# Mutations in a minibinder against an alphaproteobacterial nitrogen regulatory protein

The target is a nitrogen regulatory protein from Alphaproteobacteria.

Target sequence: MKISNFISPDDLFIRLKANSKKQVLQEMVKLAASRASHIDQREVFDLLIDRERLGCTGIGKGIAIPHTRCSLASNEVNPIAILATLDKAIDFEASDDEPVDIVFMLLAPDTGGGEHLTVLALASRLLSTEGIADNLRKATTVDEAWSAILNAGNAVAAA

Starting binder: MSEEELEELAREEQRRIYRRLQKKLDKYPPETAELIEELYEEGEGTEEGFELYHLFLIDVFRQ

This is the structural model for those sequences.
């Protein structure tokens, strides 16, 4: 099972401009709403903040994976994922005190059986792969970022 | 209490929580449980592994 089963180039956003944790989450919810119907942006933002308050979703080395369960369209059984790089790293309140510039946001349907844990684990494995974060940070286009994701998958398979 | 004794208590608590997480993971696809177990084994004793462990605990225990 690969992360590319859950994201596509249309889910990648490069060098977003945001100056705070809240602004990053607001922008990413807006992006998710542009790709899916029936997203209540205020409700989803509040749920993301509520989840962050239980424990920051920074996983180290400038990477965060904010996520929540929320109401999605009645026929939507798959999580919605957005991967973004930031123009500048921002304070995400991560426990390692490093600012964050790579964000993987995941919105899971309330009715799901736990597929969001699979996606979170796959994203964590991908983003922890040697070289992937550096290549994402260097990318200036979606195509460059997508190539970095695909090459990380090919490198694991070739080893 | 010595520093070594505090570290052992912390490891014992981590093992206890990990066993509880594993039991709750039986409601998830086997591939998911295996992946999370691999991430824990690879990250055991590291700060990155602990952050992932804590993240999954929150999600599993919340819902």
């Amino acid at each position: 099972m690969k992360i590319s089963n859950f994201i596509s180039p249309d889910d990648l956003f490069i060098r977003l401009k945001a100056n705070s944790k809240k602004q990053v989450l607001q922008e990413m919810v807006k992006l998710a709403a542009s790709r899916a119907s029936h997203i209540d942006q205020r409700e989803v933002f509040d749920l993301l903040i509520d989840r962050e308050r239980l424990g920051c979703t920074g996983i180290g080395k400038g990477i965060a994976i904010p996520h929540t369960r929320c109401s999605l369209a009645s026929n939507e059984v798959n999580p919605i994922a957005i991967l973004a790089t930031l123009d500048k790293a921002i304070d995400f309140e991560a426990s390692d005190d490093e600012p964050v510039d790579i964000v993987f946001m995941l919105l899971a349907p309330d009715t799901g059986g736990g597929e969001h844990l699979t996606v979170l684990a796959l994203a964590s494995r991908l983003l922890s792969t040697e070289g992937i974060a550096d290549n994402l940070r260097k990318a200036t286009t979606v195509d460059e970022a997508w190539s970095a994701i695909l090459n990380a998958g090919n490198a694991v398979a070739a080893a | 209490m010595s520093e070594e004794e505090l570290e052992e208590l912390a490891r014992e608590e981590q093992r206890r929580i990990y066993r509880r997480l594993q039991k709750k993971l039986d409601k998830y696809p086997p591939e998911t449980a295996e992946l999370i177990e691999e991430l824990y084994e690879e990250g055991e004793g590291t700060e990155e592994g602990f952050e992932l462990y804590h993240l999954f605990l929150i999600d599993v225990f919340r819902q």

All structures and changes in binding described here come from prediction, not measurement.

## Binder contacts around target Arg51 and Arg125

The first design carries I58F in helix 3 of the binder, where Ile58 rests against the target's Arg51 and Leu54. Owing to I58F, the complex is predicted to weaken, and the starting binder remains the working design. No reliable binding arrangement emerges, so the new contacts are unknown. A rigid aromatic ring may be too bulky for the space beside these two target residues.

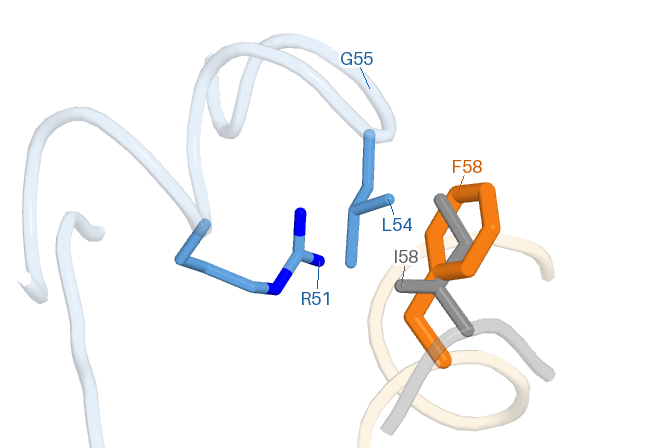
The I58F site, with the old side chain in gray, the new one in orange, and target residues Arg51, Leu54 and Gly55 in blue. These views use one predicted model apiece and draw its polar contacts as dashes; some don't hold up in repeat predictions, and the text doesn't count them.

L39I alters a leucine in binder helix 2 that touches the target's Ala121. It yields a binder predicted to grip the target about as firmly as the working design, and it is not kept. Ile39 retains Ala121 and also reaches the target's Arg125. The two side chains are equal in size and similarly nonpolar, which probably lets either cover this patch.

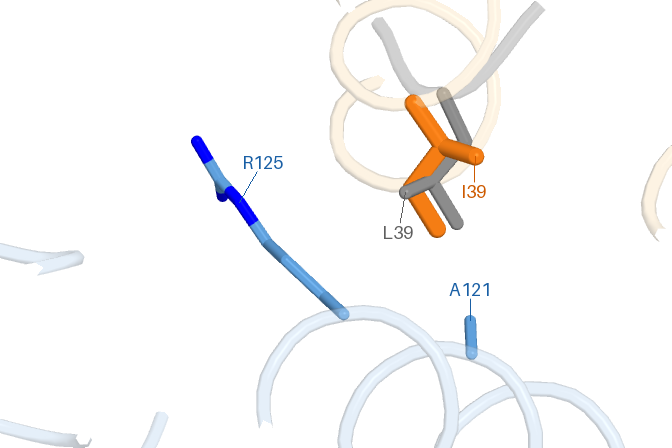
L39I beside target Ala121 and Arg125.

E38P replaces the neighboring glutamate, which forms a salt bridge with the target's Arg125. Introduced into the binder, E38P gives a compromised predicted affinity and is dropped. The model cannot place this binder with confidence. Proline removes the negative charge and lacks the backbone NH that a helix needs for hydrogen bonding, so either the lost bridge or a distorted helix 2 could be responsible.

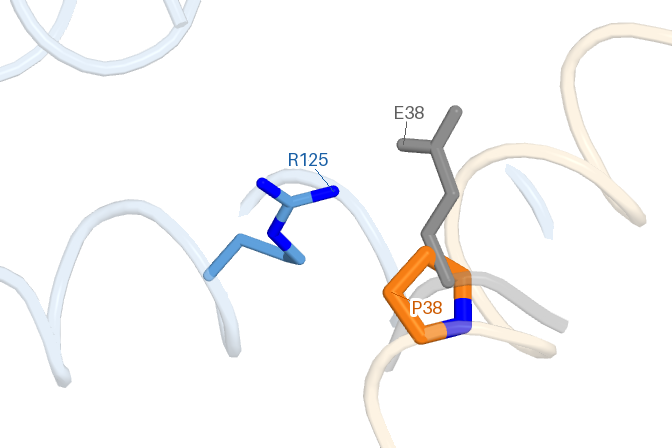
E38P and target Arg125.

## Binder helix 3 and the loops

Binder Leu55, in helix 3, sits against the target's Thr57, Ile65 and His67 and makes a backbone hydrogen bond to the target's Arg51. The next design changes it with L55Y. Owing to this mutation, the modelled complex weakens, and leucine stays. The position of the binder becomes uncertain. The site appears to suit a compact aliphatic group, and tyrosine brings both a large ring and a polar hydroxyl.

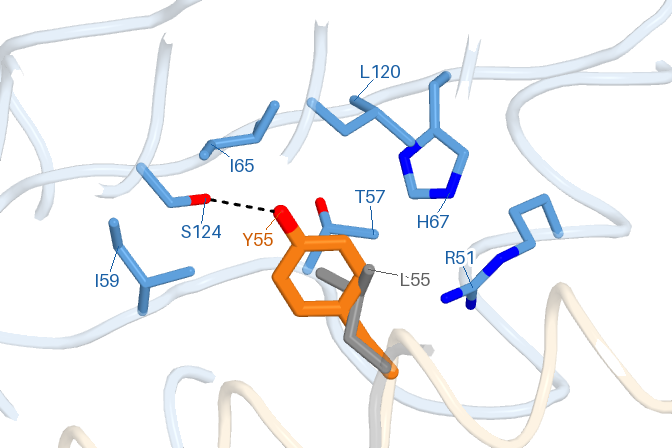
L55Y among target residues including Arg51, Thr57, Ile65 and His67.

I58V shortens the binder isoleucine that lies against the target's Arg51 and Leu54. The resulting binder is expected to hold the target about as firmly as the working design, which is unchanged. Val58 keeps both contacts, and binder Glu51 settles more closely against the target's Ser95. Valine preserves the branched, nonpolar shape of isoleucine, suggesting that this position accepts slightly less bulk more readily than the added bulk of phenylalanine.

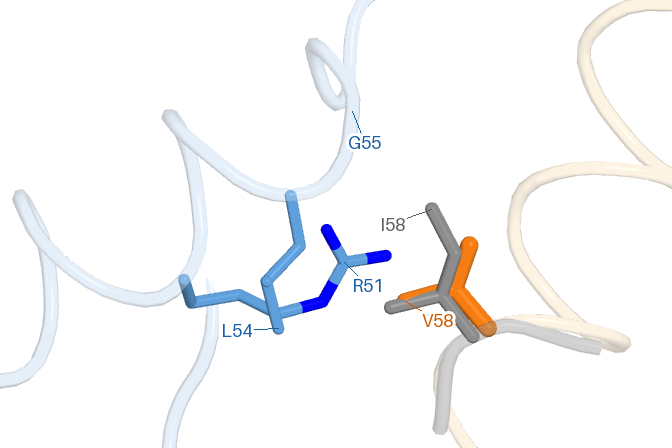
I58V next to target Arg51, Leu54 and Gly55.

E47R reverses a charge near the start of binder helix 3, where Glu47 only grazes the target's Ser95 and Asp96. Introduced into the binder, it leaves the computed affinity essentially conserved and is not carried forward. Arg47 is just as peripheral, while binder Glu31 gains a contact with the target's Met1 elsewhere. Arginine could in principle pair with Asp96, but no salt bridge forms, which may explain why the charge matters so little.

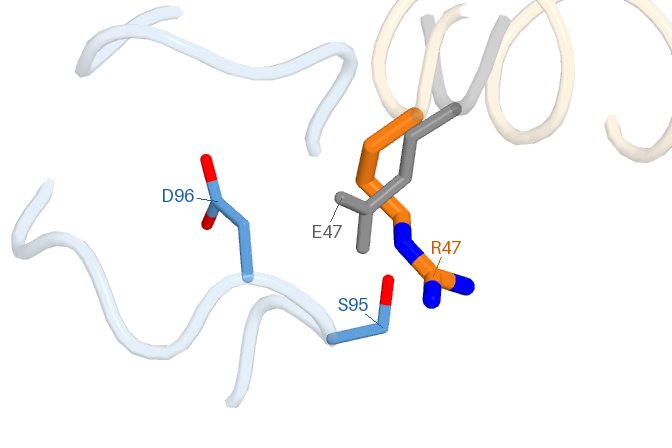
E47R near target Ser95 and Asp96.

Y28M/L55R changes two binder residues together. Tyr28 lies in a loop and touches the target's Gly114 and Leu117, while Leu55 contacts the target's Thr57, Ile65 and His67. Owing to the pair, the complex is predicted to weaken, and both mutations are discarded. No dependable model of the interface results. Arg55 would bring a positive charge into a snug site near the target's Arg51, and Met28 gives up a broad aromatic surface, but their effects cannot be separated.

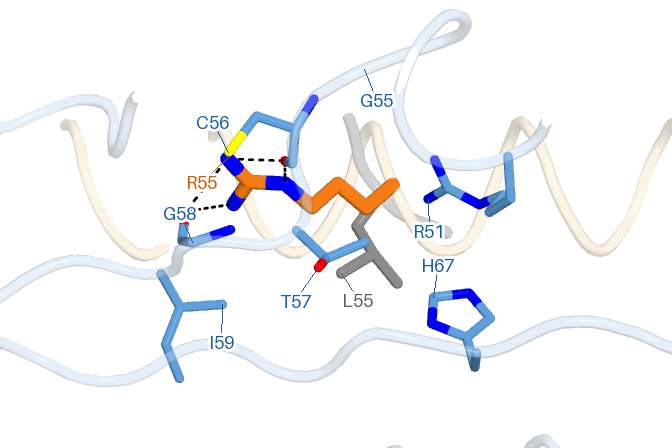
L55R, one of the paired mutations, with target residues including Arg51, Thr57, Ile59 and His67.

L55I/Q63W combines another replacement of binder Leu55 with a mutation of the C-terminal Gln63, which only brushes the target's Arg69. The pair yields a binder whose predicted grip is about as firm as that of the working design, and neither mutation is retained. Ile55 keeps the backbone hydrogen bond to Arg51 and the contacts with Thr57 and Ile65 on the target, but loses His67. Trp63 spreads over the target's His67, Thr68, Arg69 and His116. Elsewhere, binder Thr32 loses its packing against target Thr118, and binder Arg62 is no longer near the like charge of target Arg51. Gains and losses may cancel, so isoleucine cannot be assumed neutral on its own.

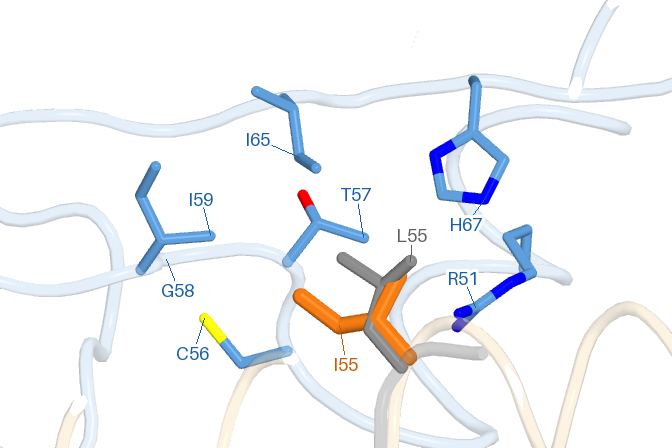
L55I, one of the paired mutations, with target residues including Arg51, Thr57, Ile65 and His67.

L52A trims a leucine in binder helix 3 that contacts the target's Ile59 and Ser124. Introduced into the binder, L52A compromises the predicted affinity and is rejected. The modelled binder has no well-defined position on the target. A single methyl group probably cannot reach across to Ile59, leaving a gap where leucine buries nonpolar surface.

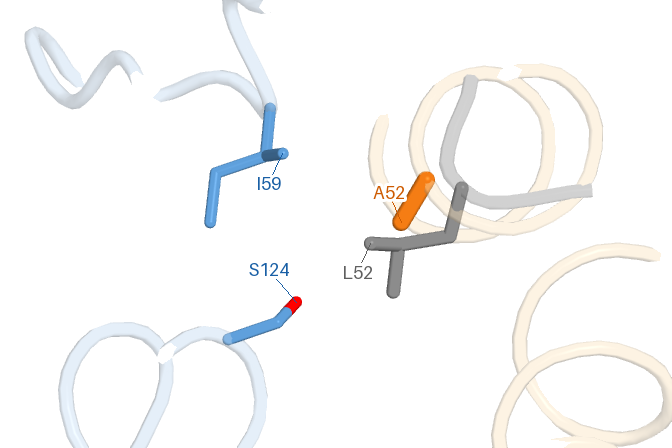
L52A opposite target Ile59 and Ser124.

L55H places an imidazole ring at the binder position where leucine meets the target's Thr57, Ile65 and His67. Owing to L55H, the complex is expected to weaken, so the working design keeps Leu55. The binding arrangement is again unresolved. Histidine is much smaller than tyrosine, so size alone is an unlikely explanation. Every polar or aromatic replacement tried here occurs in a poorer design, whereas isoleucine does not, which points to a preference for branched aliphatic side chains.

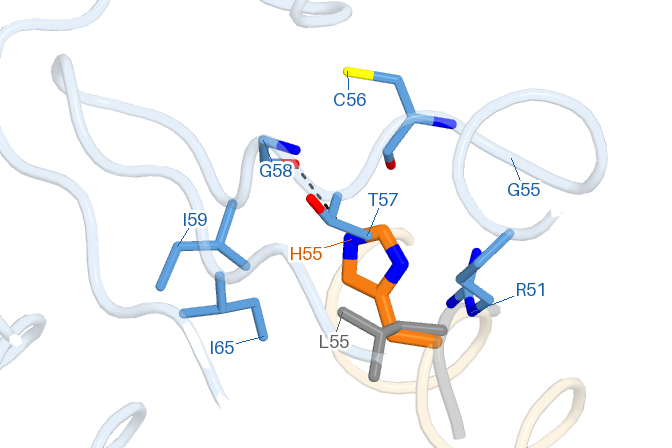
L55H among target residues including Arg51, Thr57, Ile59 and Ile65.

D59P removes an aspartate in binder helix 3 that forms a salt bridge with the target's Arg51, and that both touches and hydrogen-bonds to the target's His67. It yields a binder predicted to grip less firmly than the working design and is set aside. No trustworthy contacts can be assigned. The polar interactions are necessarily lost, but proline is also likely to disrupt the helix, so this result does not show that the charge is required.

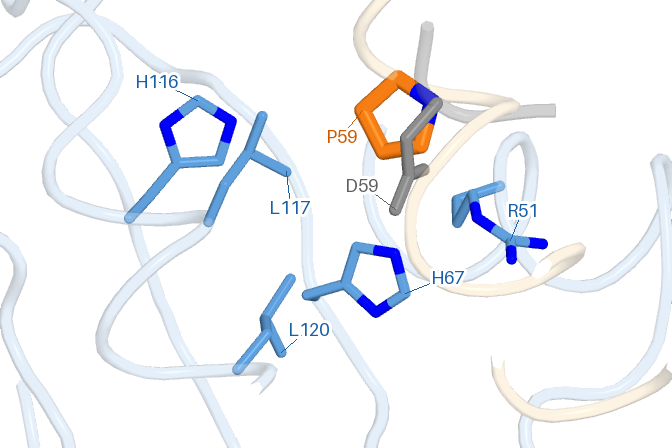
D59P with target Arg51, His67, His116, Leu117 and Leu120.

## The start of binder helix 3 and the target's His67 patch

E48M changes a glutamate early in binder helix 3 that makes only glancing contact with the target's Ile59 and Lys61. Introduced into the binder, E48M improves the predicted affinity, and this becomes the working design. Met48 lies against the target's Lys61 and Ser128, and binder Glu51 gains a contact with the target's Ile59. The glutamate makes no salt bridge with Lys61, so little is given up. The flexible, nonpolar methionine probably helps by covering the hydrocarbon part of that lysine and extending the buried surface.

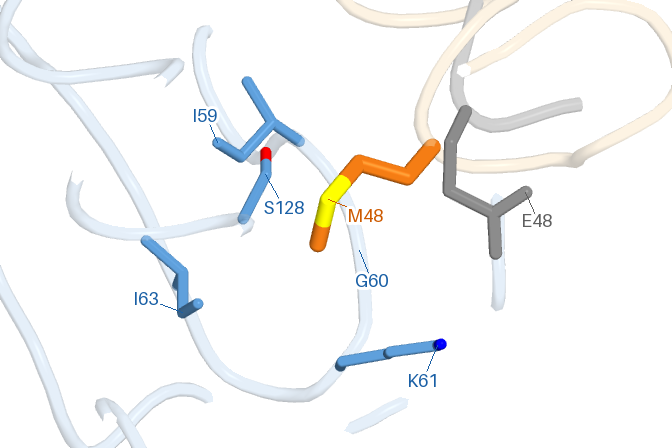
E48M with target residues including Ile59, Lys61 and Ser128.

G43N/D59E is made on the Met48 background. Binder Gly43, in helix 2, has no consistent contact with the target, while binder Asp59 engages the target's Arg51 and His67. Owing to the two mutations, the modelled complex strengthens, and both enter the working design. Asn43 just reaches the target's Ser128, and Glu59 preserves the salt bridge to Arg51 and the hydrogen bond and contact with His67. Glutamate offers longer reach and generally suits helices better than aspartate. However, the contacts change too little to explain the gain, and neither mutation can be credited individually.

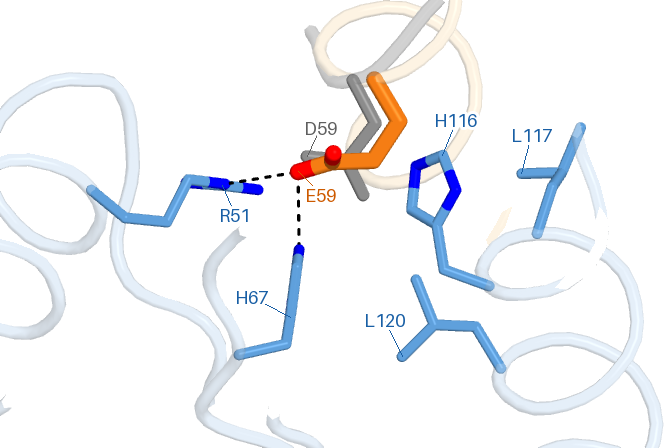
D59E, one of the paired mutations, with target Arg51, His67, His116, Leu117 and Leu120.

E59I then replaces the new binder glutamate, which pairs with the target's Arg51 and hydrogen-bonds to its His67. The mutation yields a binder with about the same predicted grip as the working design, and Glu59 stays. Ile59 of the binder loses both polar interactions but nestles against the target's His67, His116, Leu117 and Leu120. Binder Arg62 also ceases to lie close to the like charge of target Arg51. Nonpolar contact and reduced repulsion may offset the missing salt bridge, which suggests that the trouble with proline lies mainly in the backbone.

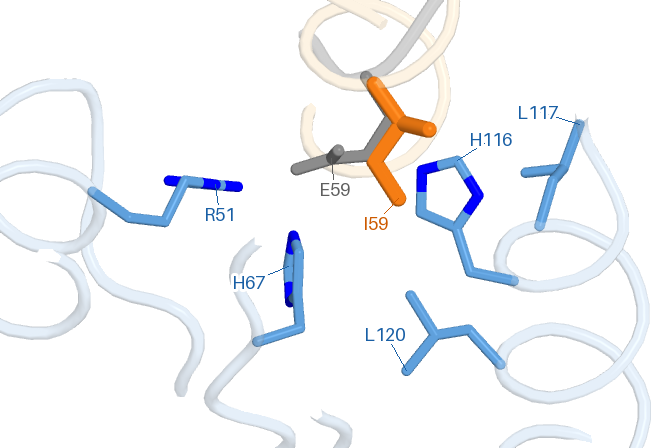
E59I with target Arg51, His67, His116, Leu117 and Leu120.

## The body of binder helix 3

L52F enlarges the binder leucine that faces the target's Ile59 and Ser124. Introduced into the binder, L52F gives a computed affinity that is roughly conserved, and it is not adopted. Phe52 touches the same two residues. Taken with the alanine result, this suggests that the site needs enough nonpolar bulk to fill it but gains little beyond leucine.

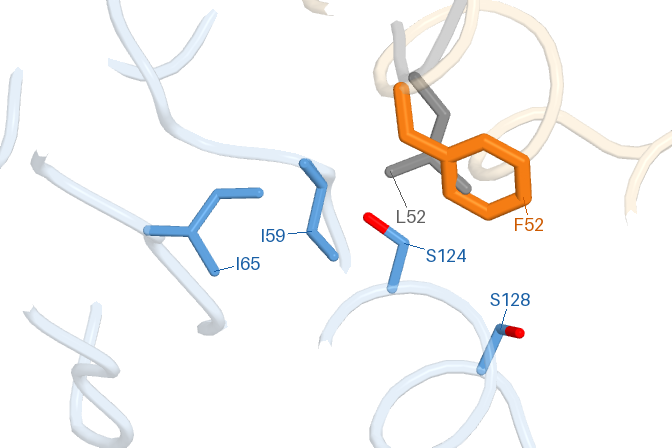
L52F with target Ile59, Ile65, Ser124 and Ser128.

I58E puts a negative charge where binder Ile58 contacts the target's Arg51 and Leu54. Owing to I58E, the complex is predicted to weaken, and the isoleucine is retained. Glu58 forms a salt bridge with Arg51 but gives up the nonpolar contacts with both residues. Binder Glu59 meanwhile loses its own bridge to Arg51 and gains a contact with the target's His116. The new bridge thus seems merely to replace an existing one, at the cost of packing that isoleucine and valine both supply.

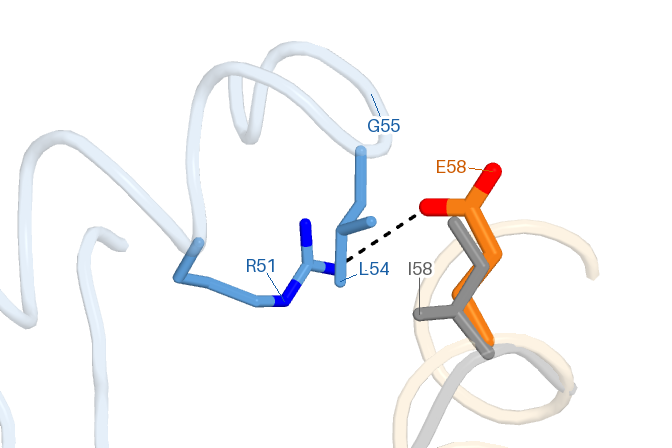
I58E beside target Arg51, Leu54 and Gly55.

Y53M replaces a tyrosine in binder helix 3 that has no persistent contact with the target. It yields a binder predicted to grip the target far more firmly than the working design, and it is carried forward. Met53 makes no lasting target contact either, so the interface contacts do not explain the gain. One possibility is that methionine fits better within the binder and steadies the helix that presents Leu52, Leu55 and Phe56.

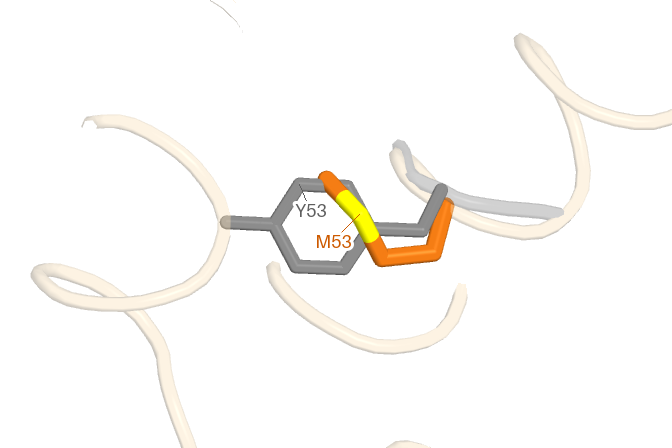
The Y53M site, with no target residue near enough to be drawn.

## The complex as a whole

The best design overall carries G43N/E48M/Y53M/D59E. Its predicted binding is far better than that of the starting binder, and its interface is modelled with confidence.

Final binder: MSEEELEELAREEQRRIYRRLQKKLDKYPPETAELIEELYEENEGTEMGFELMHLFLIEVFRQ

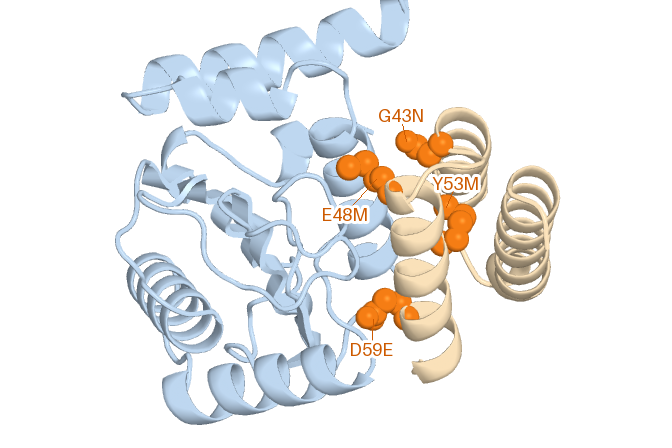
The whole final complex, with the target in pale blue, the binder in pale orange, and side chains that differ from the start as orange spheres.

## What this target wants from a binder

The predictions favor a largely nonpolar interface built on binder helices 2 and 3. In helix 3, they favor a branched aliphatic residue such as leucine at position 55, against the target's Thr57, Ile65 and His67. Position 52 takes leucine or phenylalanine against the target's Ile59 and Ser124, and position 58 takes isoleucine or valine against its Arg51 and Leu54. Methionine at position 48 extends this surface to the target's Ile59, Lys61 and Ser128.

The target helix bearing Leu117, Ala121 and Arg125 is covered by binder Tyr28, Thr32, Leu35, Ile36, Leu39 and Phe56. Position 39 accepts isoleucine, but the others are not varied singly, so their roles rest on modelled contacts alone.

Salt bridges join binder Glu38 to target Arg125 and binder Glu59 to target Arg51, although isoleucine does about as well at position 59. Glu59 and Asn43 are favored as a pair, while the sign of the charge at position 47 makes little difference. Methionine is strongly favored over tyrosine at position 53, so residues outside the contact surface also merit attention.

The predictions disfavor proline at helical positions 38 and 59, alanine at 52, polar or aromatic side chains at 55, and phenylalanine or glutamate at 58. They also argue against adding a salt bridge that displaces an existing one and sacrifices nonpolar contact.